Researcher: The target is the probable chemoreceptor glutamine deamidase CheD from Spongiibacter: MNTGRSPTSGVYRQPRREPCDEYPNIHRHWDSSHGVFAARVLPGQYYVTDRPDEMISTLLGSCIAACIRDPAVRVGGLNHFMLPDGEGDLDGLASRYGVHAMEHLINDILKRGGRRDRLEIKLFGGGRILSGLSDVGEKNIRFVREFIRVEGYGITAEDLGGEFSRKIHYFPATGRVLVKRLPASRANEVVQEEVCYERSIRKTAVSDDIELFD

The starting nanobody, numbered sequentially, is: QVQLVESGGGSVQAGGSLRLSCAASGYTFSIVTMGWFRQAPGKEREGVAALRTRSGNTYYADSVKGRFTVSLDNAKNTVYLQMNSLKPEDTALYYCAATDWEDSDTLGLFYLDYWGQGTQVTVSA

Here is the predicted structure of the unmutated complex.
Amino acid sequence: MNTGRSPTSGVYRQPRREPCDEYPNIHRHWDSSHGVFAARVLPGQYYVTDRPDEMISTLLGSCIAACIRDPAVRVGGLNHFMLPDGEGDLDGLASRYGVHAMEHLINDILKRGGRRDRLEIKLFGGGRILSGLSDVGEKNIRFVREFIRVEGYGITAEDLGGEFSRKIHYFPATGRVLVKRLPASRANEVVQEEVCYERSIRKTAVSDDIELFD
Amino acid sequence: QVQLVESGGGSVQAGGSLRLSCAASGYTFSIVTMGWFRQAPGKEREGVAALRTRSGNTYYADSVKGRFTVSLDNAKNTVYLQMNSLKPEDTALYYCAATDWEDSDTLGLFYLDYWGQGTQVTVSA
Repeated sequence: MNTGRSPTSGVYRQPRREPCDEYPNIHRHWDSSHGVFAARVLPGQYYVTDRPDEMISTLLGSCIAACIRDPAVRVGGLNHFMLPDGEGDLDGLASRYGVHAMEHLINDILKRGGRRDRLEIKLFGGGRILSGLSDVGEKNIRFVREFIRVEGYGITAEDLGGEFSRKIHYFPATGRVLVKRLPASRANEVVQEEVCYERSIRKTAVSDDIELFD
Repeated sequence: QVQLVESGGGSVQAGGSLRLSCAASGYTFSIVTMGWFRQAPGKEREGVAALRTRSGNTYYADSVKGRFTVSLDNAKNTVYLQMNSLKPEDTALYYCAATDWEDSDTLGLFYLDYWGQGTQVTVSA
């Protein structure tokens, strides 16, 4: 399977395999409501596509989705992540996890012919959806804004914070994002997924292999 | 899960007025856009007026600007279309439509999930 796309050198190679071969844990299905294939991204995952007939969907509570594309070559993707809130709230470990999540998405876009100076970035999520007092969403927002600022990127659109969960449909071919907001009282499955995810990345952050998230 | 019920259609002489109502029920918390579409015999359905529920921003087709006013009773999730100075070309089946999807590109009217069954407006010369 050819998982990469070579830069043009005047010789065409075999076409890239379709995204579901490159992302074995991503399930795709036909979405009749939007007339496209939908790729479902779960917490801790990301997905990149150059298909014009595809959207990427995710559910967000306190997590961030970064929707990133290069509009000139029409390649883009979405990640779904949060920072681990490990022992002692060490900024270095949490920052490395967040950088890893962002760089994996960006690097896959670059491998498919994207360029850093053309990236269009839209950010969503970071809600306060837990019944108890929590600043997890706020920490995730602060991280991703700082990452974008430090790396010299711009934010084209955003919908961050609030006290609700979000359902996201991202269309990388056009850059369009559809956002449906749900009240916190109706977000039980989102909350359960995020608790399980935070627990799993906290265990990883305590171990020595946090830098090996594949 | 969202249901839309129109009322207020009827027959009126040219120059007259009508007020249409559309009540939304069900999962209405997330509705972000409500609006009105119409379809005249032999023509494609067209947008007439729409309203963003959070900002109150309104949008009108050029053919109705200055004559029609869309408004919202936010507590009841009911949108109204006040139609003044009616013309025979306003004769159509009028549909209420809504969506709970916010669009990052700000247009909102391209994707509407929920539709009423329509109410007839007939304007005689």

Modeller: Every structure and outcome here is computed, not measured.

Researcher: The first design has W101F and T106I in the binder's CDR3. W101 lies against target K167, H169, L178, V179 and K180; T106 has no stable contact. True or false: the pair weakens predicted binding.

Modeller: True, predicted binding becomes far weaker. The binder cannot be placed reliably, so there are no new contacts to interpret. Phenylalanine may cover that patch less well than tryptophan, but T106I could also contribute.

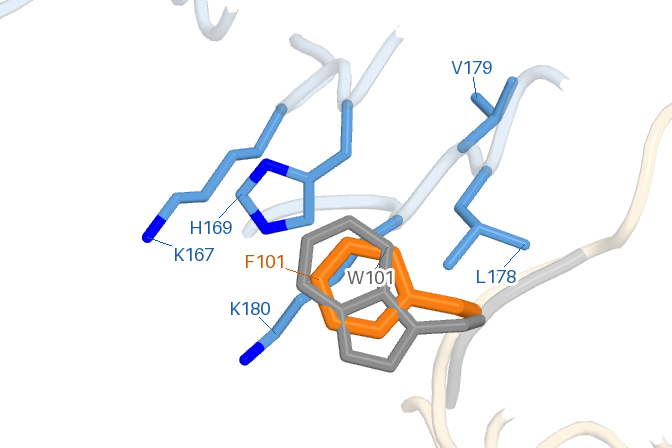
Binder mutation W101F, old side chain gray and new orange, with target K167, H169, L178, V179 and K180 in blue. Here and below, any dashes link polar atoms that lie close in one sampled model; the text counts only contacts that most of the models share.

Researcher: Next come F29S in CDR1, N57S in CDR2, and D100E and E102L in CDR3. F29 touches target P183, N57 has no partner, D100 salt-bridges target K180, and E102 touches target V179, pairing backbones with it. Is this variant a weaker or stronger predicted partner?

Modeller: Apparently neither, so the start remains the running best. The P183 contact disappears, as does binder S30's hydrogen bond to target R181's backbone. E100 keeps the salt bridge and L102 the backbone bond, which probably matter more.

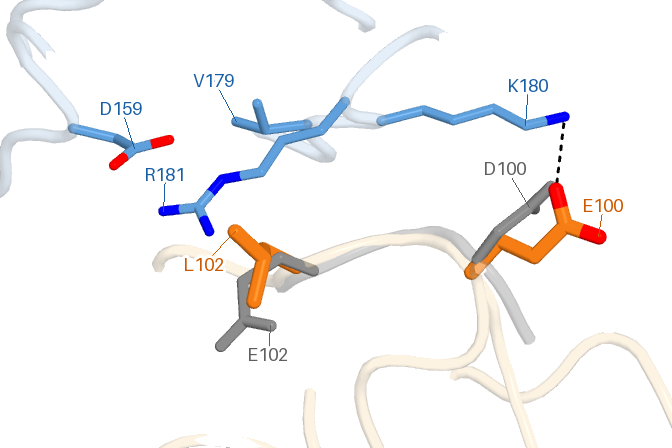
Binder mutations E102L and D100E with target D159, V179, K180 and R181.

Researcher: After F29D and W101F, changing the residues against target P183 and the L178 patch, does the modelled binder bind more or less avidly?

Modeller: Less avidly, the prediction suggests. F101 reaches the same target residues, while binder positions 29 and 30 lose their contacts. Those losses are tolerated in the F29S design, so the smaller ring or D29's charge may be responsible.

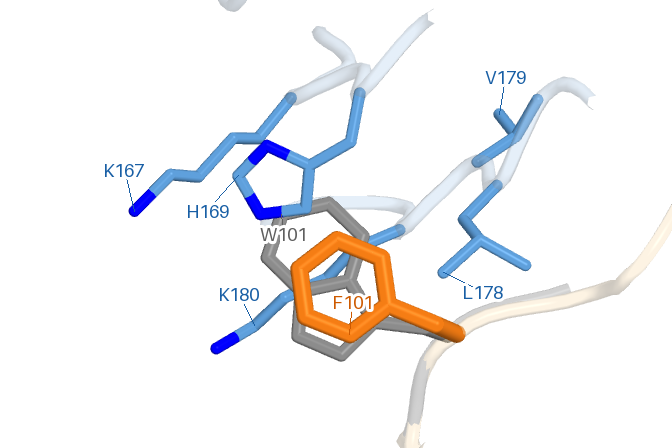
Binder mutation W101F, with the old binder overlaid on the new pose, beside target K167, H169, L178, V179 and K180.

Researcher: In CDR3, D100 pairs with target K180, L107 has no lasting contact, and F110 grazes target R176. If D100E, L107D and F110Y were the only differences from the running best, would predicted binding remain the same?

Modeller: No, it is predicted to increase, and all three carry forward. The contacts don't explain why: E100 touches K180 without the salt bridge, D107 finds no partner, and Y110 still only grazes R176.

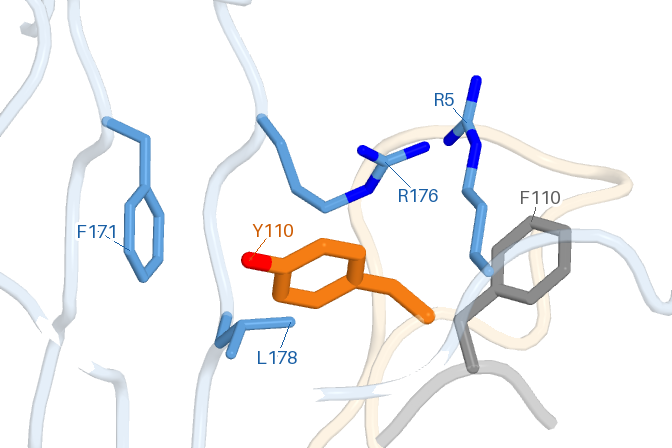
Binder mutation F110Y with target R5, F171, R176 and L178.

Researcher: Y59 in CDR2 has no stable contact, Y110 brushes target R176, and Y111 in CDR3 rests on target H34 and L178. Would Y59E, Y110D and Y111F make predicted binding worse or better?

Modeller: Neither, so the running best stands. D110 salt-bridges R176, and F111 adds R176 to its existing partners. Binder S30 and W115 also reach target K180 and G4, respectively. The cost of pulling charges out of water may offset these gains.

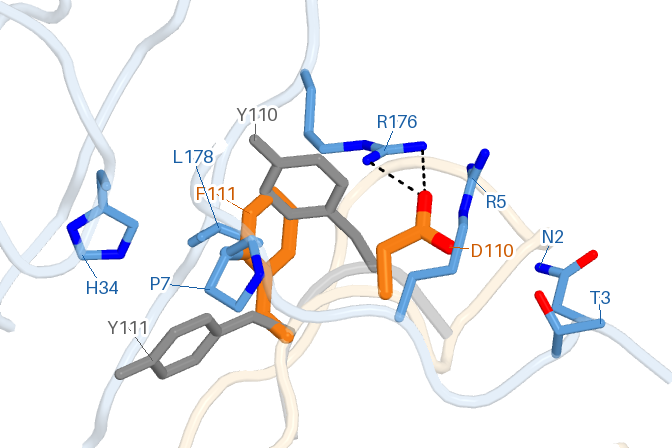
Binder mutations Y111F and Y110D with target R5, H34, R176 and L178.

Researcher: Binder E102 bonds to target V179's backbone, while D103 salt-bridges target R176 and touches L178. Are E102W, D103Q and Y110D together likely to hurt the modelled interaction?

Modeller: No, it probably stays the same, and none is kept. W102 retains the backbone bond and lies against target F124 and V179. Q103 keeps only L178, and binder D105 loses its salt bridge to target K122. D110 now pairs with R176, so gains and losses may cancel.

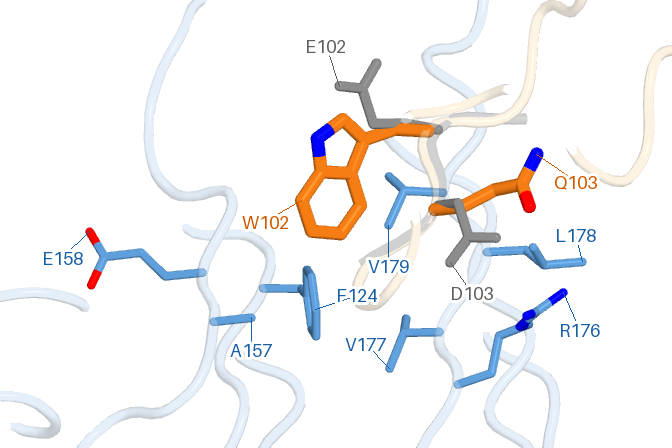
Binder mutations E102W and D103Q with target F124, R176, L178 and V179.

Researcher: Binder S30 hydrogen-bonds to target R181's backbone, and E100 touches target K180. True or false: S30W with E100I weakens predicted binding.

Modeller: True, it is predicted to weaken. The binder shifts, with W30 against target R181 and P183, and I100 against K180. Hydrophobic contact may be a poor exchange for a hydrogen bond and a negative charge beside lysine.

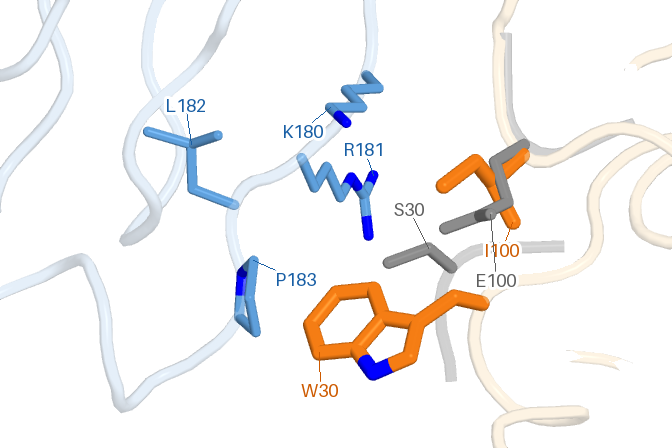
Binder mutations S30W and E100I with target K180, R181, L182 and P183.

Researcher: G108 in CDR3 makes no consistent target contact. Is the G108P variant a weaker or stronger predicted partner?

Modeller: Stronger, by the prediction, and it becomes the running best. P108 has no partner either, but the pose changes: binder E102 approaches the similarly charged target D159, and binder D103 leaves target L178. Neither explains the gain. Proline may restrict a flexible loop to a useful shape.

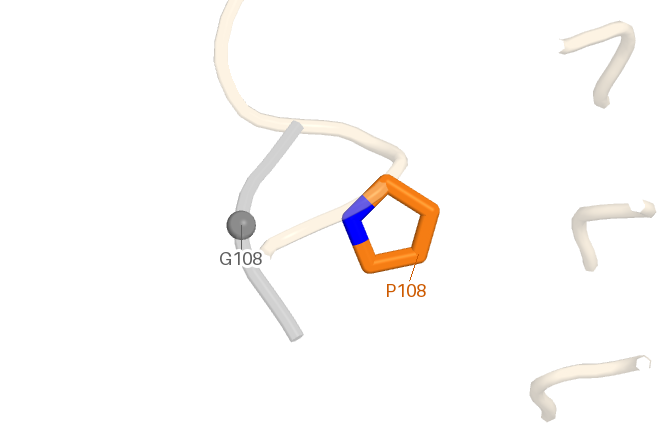
Binder mutation G108P, with the old binder overlaid on the new pose and no target residue near enough to draw.

Researcher: In this pose, neither S30 in CDR1 nor R52 in CDR2 holds a target contact. After S30G and R52Y, is binding expected to be more or less avid?

Modeller: More avid, the prediction suggests, and both carry forward. Neither new residue engages the target, so contacts offer no explanation. Shedding a positive charge might suit a site rich in lysine and arginine.

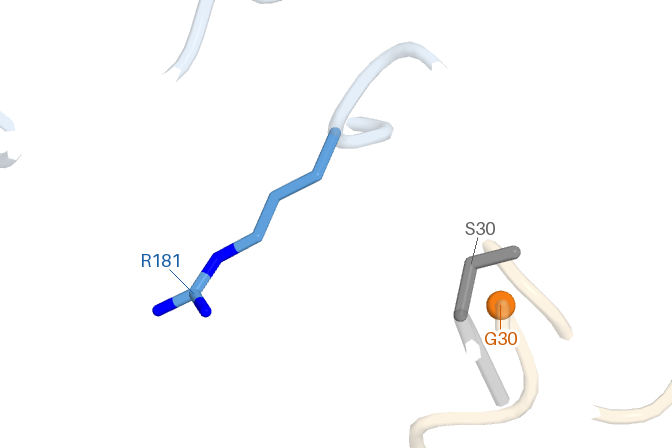
Binder mutation S30G with target R181.

Researcher: T33 in CDR1 has no partner. In CDR3, E102 bonds to target V179 near D159, L109 brushes target M1 and N2, and L112 brushes target G4. With T33I, E102L, L109F and L112Y, would predicted binding remain the same?

Modeller: No, it is predicted to increase, making this the running best. I33 remains without a partner. L102 keeps the backbone bond and removes the negative charge near D159. F109 rests on N2, and F109 and Y112 form backbone hydrogen bonds with target G4 and R5, respectively. Reduced repulsion and a hold on the target's N-terminal segment could both help.

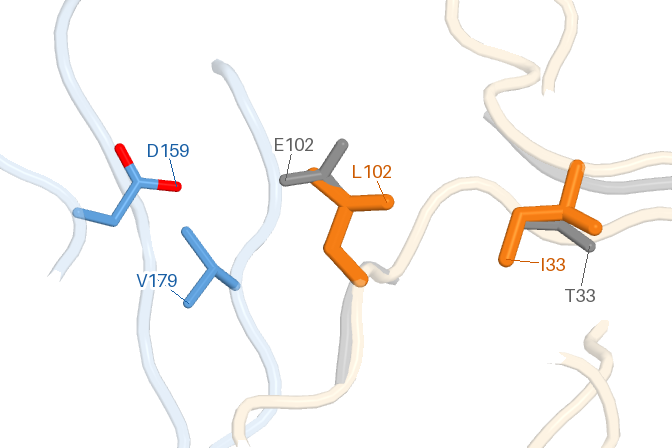
Binder mutations E102L and T33I with target D159 and V179.

Researcher: S104 in CDR3 hydrogen-bonds to target K122 and V177's backbone, while Y111 touches target R5, H34 and L178. Would S104T with Y111M make predicted binding worse or better?

Modeller: Far worse in the prediction, with a shifted pose. T104 keeps the V177 bonds and touches target F124 but loses K122; M111 keeps only H34. Threonine's extra methyl may crowd the site, and losing the aromatic ring may add to the damage.

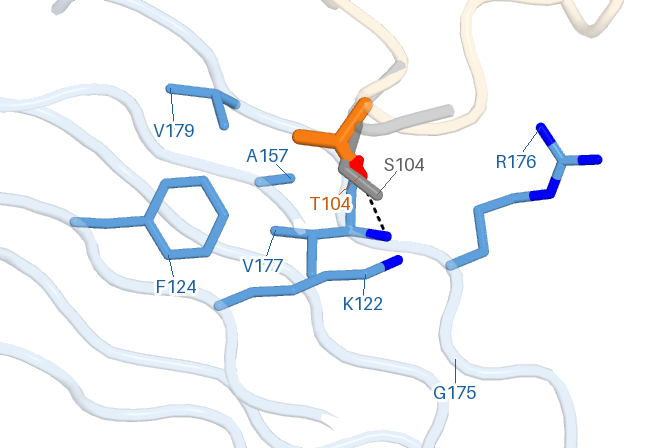
Binder mutation S104T with target K122, F124, V177 and V179.

Researcher: Is Y111Q alone, replacing that ring against target R5, H34 and L178, likely to hurt the modelled interaction?

Modeller: Yes, it is predicted to hurt. Q111 hydrogen-bonds to H34 but loses R5 and L178. Since a design containing phenylalanine here is tolerated, the ring probably matters more than tyrosine's hydroxyl.

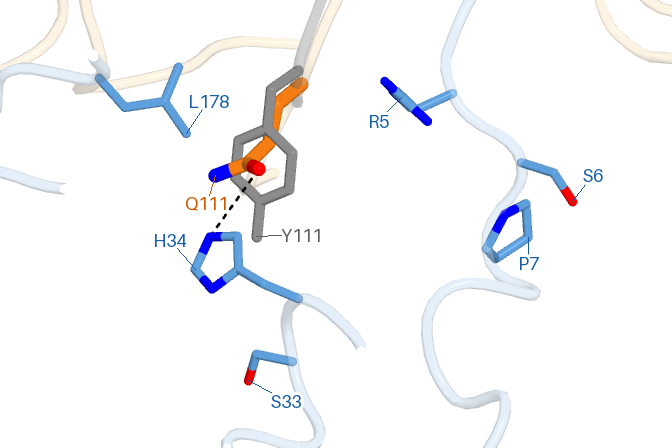
Binder mutation Y111Q with target R5, S33, H34 and L178.

Researcher: Now take E100F, S104M, D105E and D113G in CDR3. On the target, E100 currently salt-bridges K180, S104 bonds to K122 and V177, D105 salt-bridges K122 and R176, and D113 skims P7. True or false: these mutations weaken predicted binding.

Modeller: True, predicted binding becomes far weaker, and the binder moves. F100 touches K180 without a salt bridge. M104 meets target F124, V177 and V179, keeping the backbone pairing but losing serine's side-chain bonds. E105 bridges only K122, G113 has no partner, and binder Y111 leaves target L178. The disrupted polar network is a plausible cause, though no mutation is isolated.

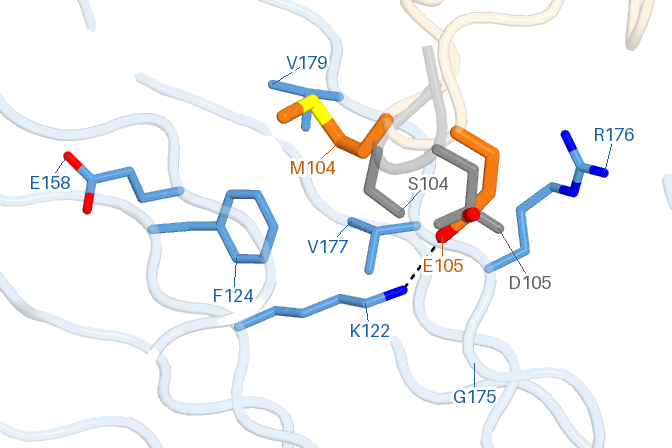
Binder mutations S104M and D105E with target K122, F124, R176, V177 and V179.

Researcher: E100W alone replaces the glutamate paired with target K180. Is this variant a weaker or stronger predicted partner?

Modeller: Weaker, it appears from the prediction. W100 still touches K180, but the salt bridge is gone and the pose shifts. Designs containing isoleucine or phenylalanine here also lose ground, suggesting that this lysine favors an acidic neighbor.

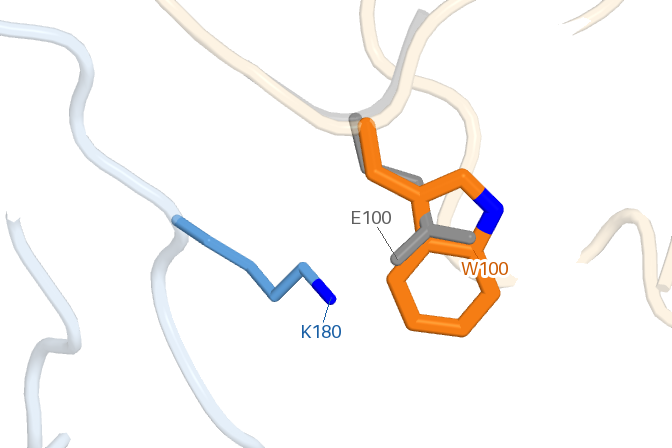
Binder mutation E100W with target K180.

Researcher: Binder W101 covers target K167, H169 and L178 through K180, and Y111 covers target R5, H34 and L178. After W101E and Y111E, is modelled binding more or less avid?

Modeller: Far less avid in the prediction, with no reliable placement of the binder. Despite the nearby positive charges, glutamates probably cannot replace the broad surfaces of these rings.

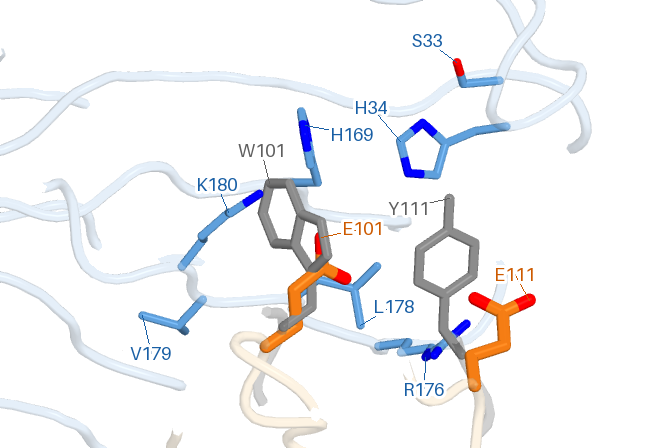
Binder mutations W101E and Y111E with target H34, H169, R176, L178 and K180.

Researcher: Which design is best overall?

Modeller: The one carrying S30G, T33I, R52Y, D100E, E102L, L107D, G108P, L109F, F110Y and L112Y. It has a confidently modelled interface and far better predicted binding than the start: QVQLVESGGGSVQAGGSLRLSCAASGYTFGIVIMGWFRQAPGKEREGVAALYTRSGNTYYADSVKGRFTVSLDNAKNTVYLQMNSLKPEDTALYYCAATEWLDSDTDPFYYYDYWGQGTQVTVSA

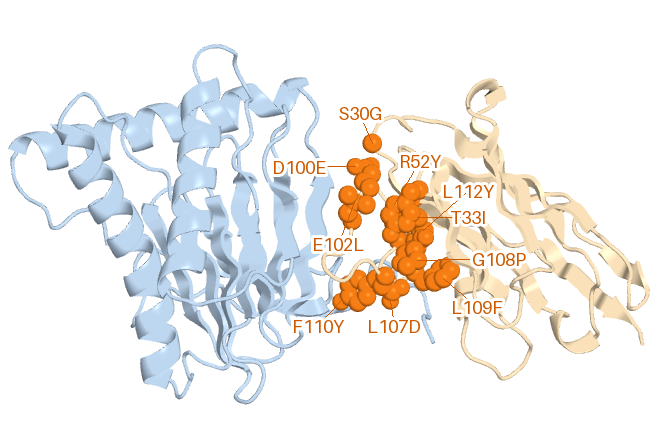
The final complex, target pale blue and binder pale orange, with side chains that differ from the start as orange spheres.

Researcher: What does this target want from a binder?

Modeller: The predictions favor a CDR3 whose backbone pairs with the target's strand at V177 and V179 and its N-terminal segment at G4 and R5. On the binder, they favor tryptophan at 101 and an aromatic ring at 111, both against target L178, and a small hydrogen-bonding serine at 104. Acids at 100, 103 and 105 meet target K180, R176 and K122, although D103 appears replaceable in a design with an acid at 110. Proline helps at 108, and position 102 tolerates varied side chains while its backbone bond persists.

They argue against hydrophobic residues at 100 and removing the ring at 111. Shrinking W101 or enlarging S104 also looks unfavorable, though that evidence comes only from combined mutations.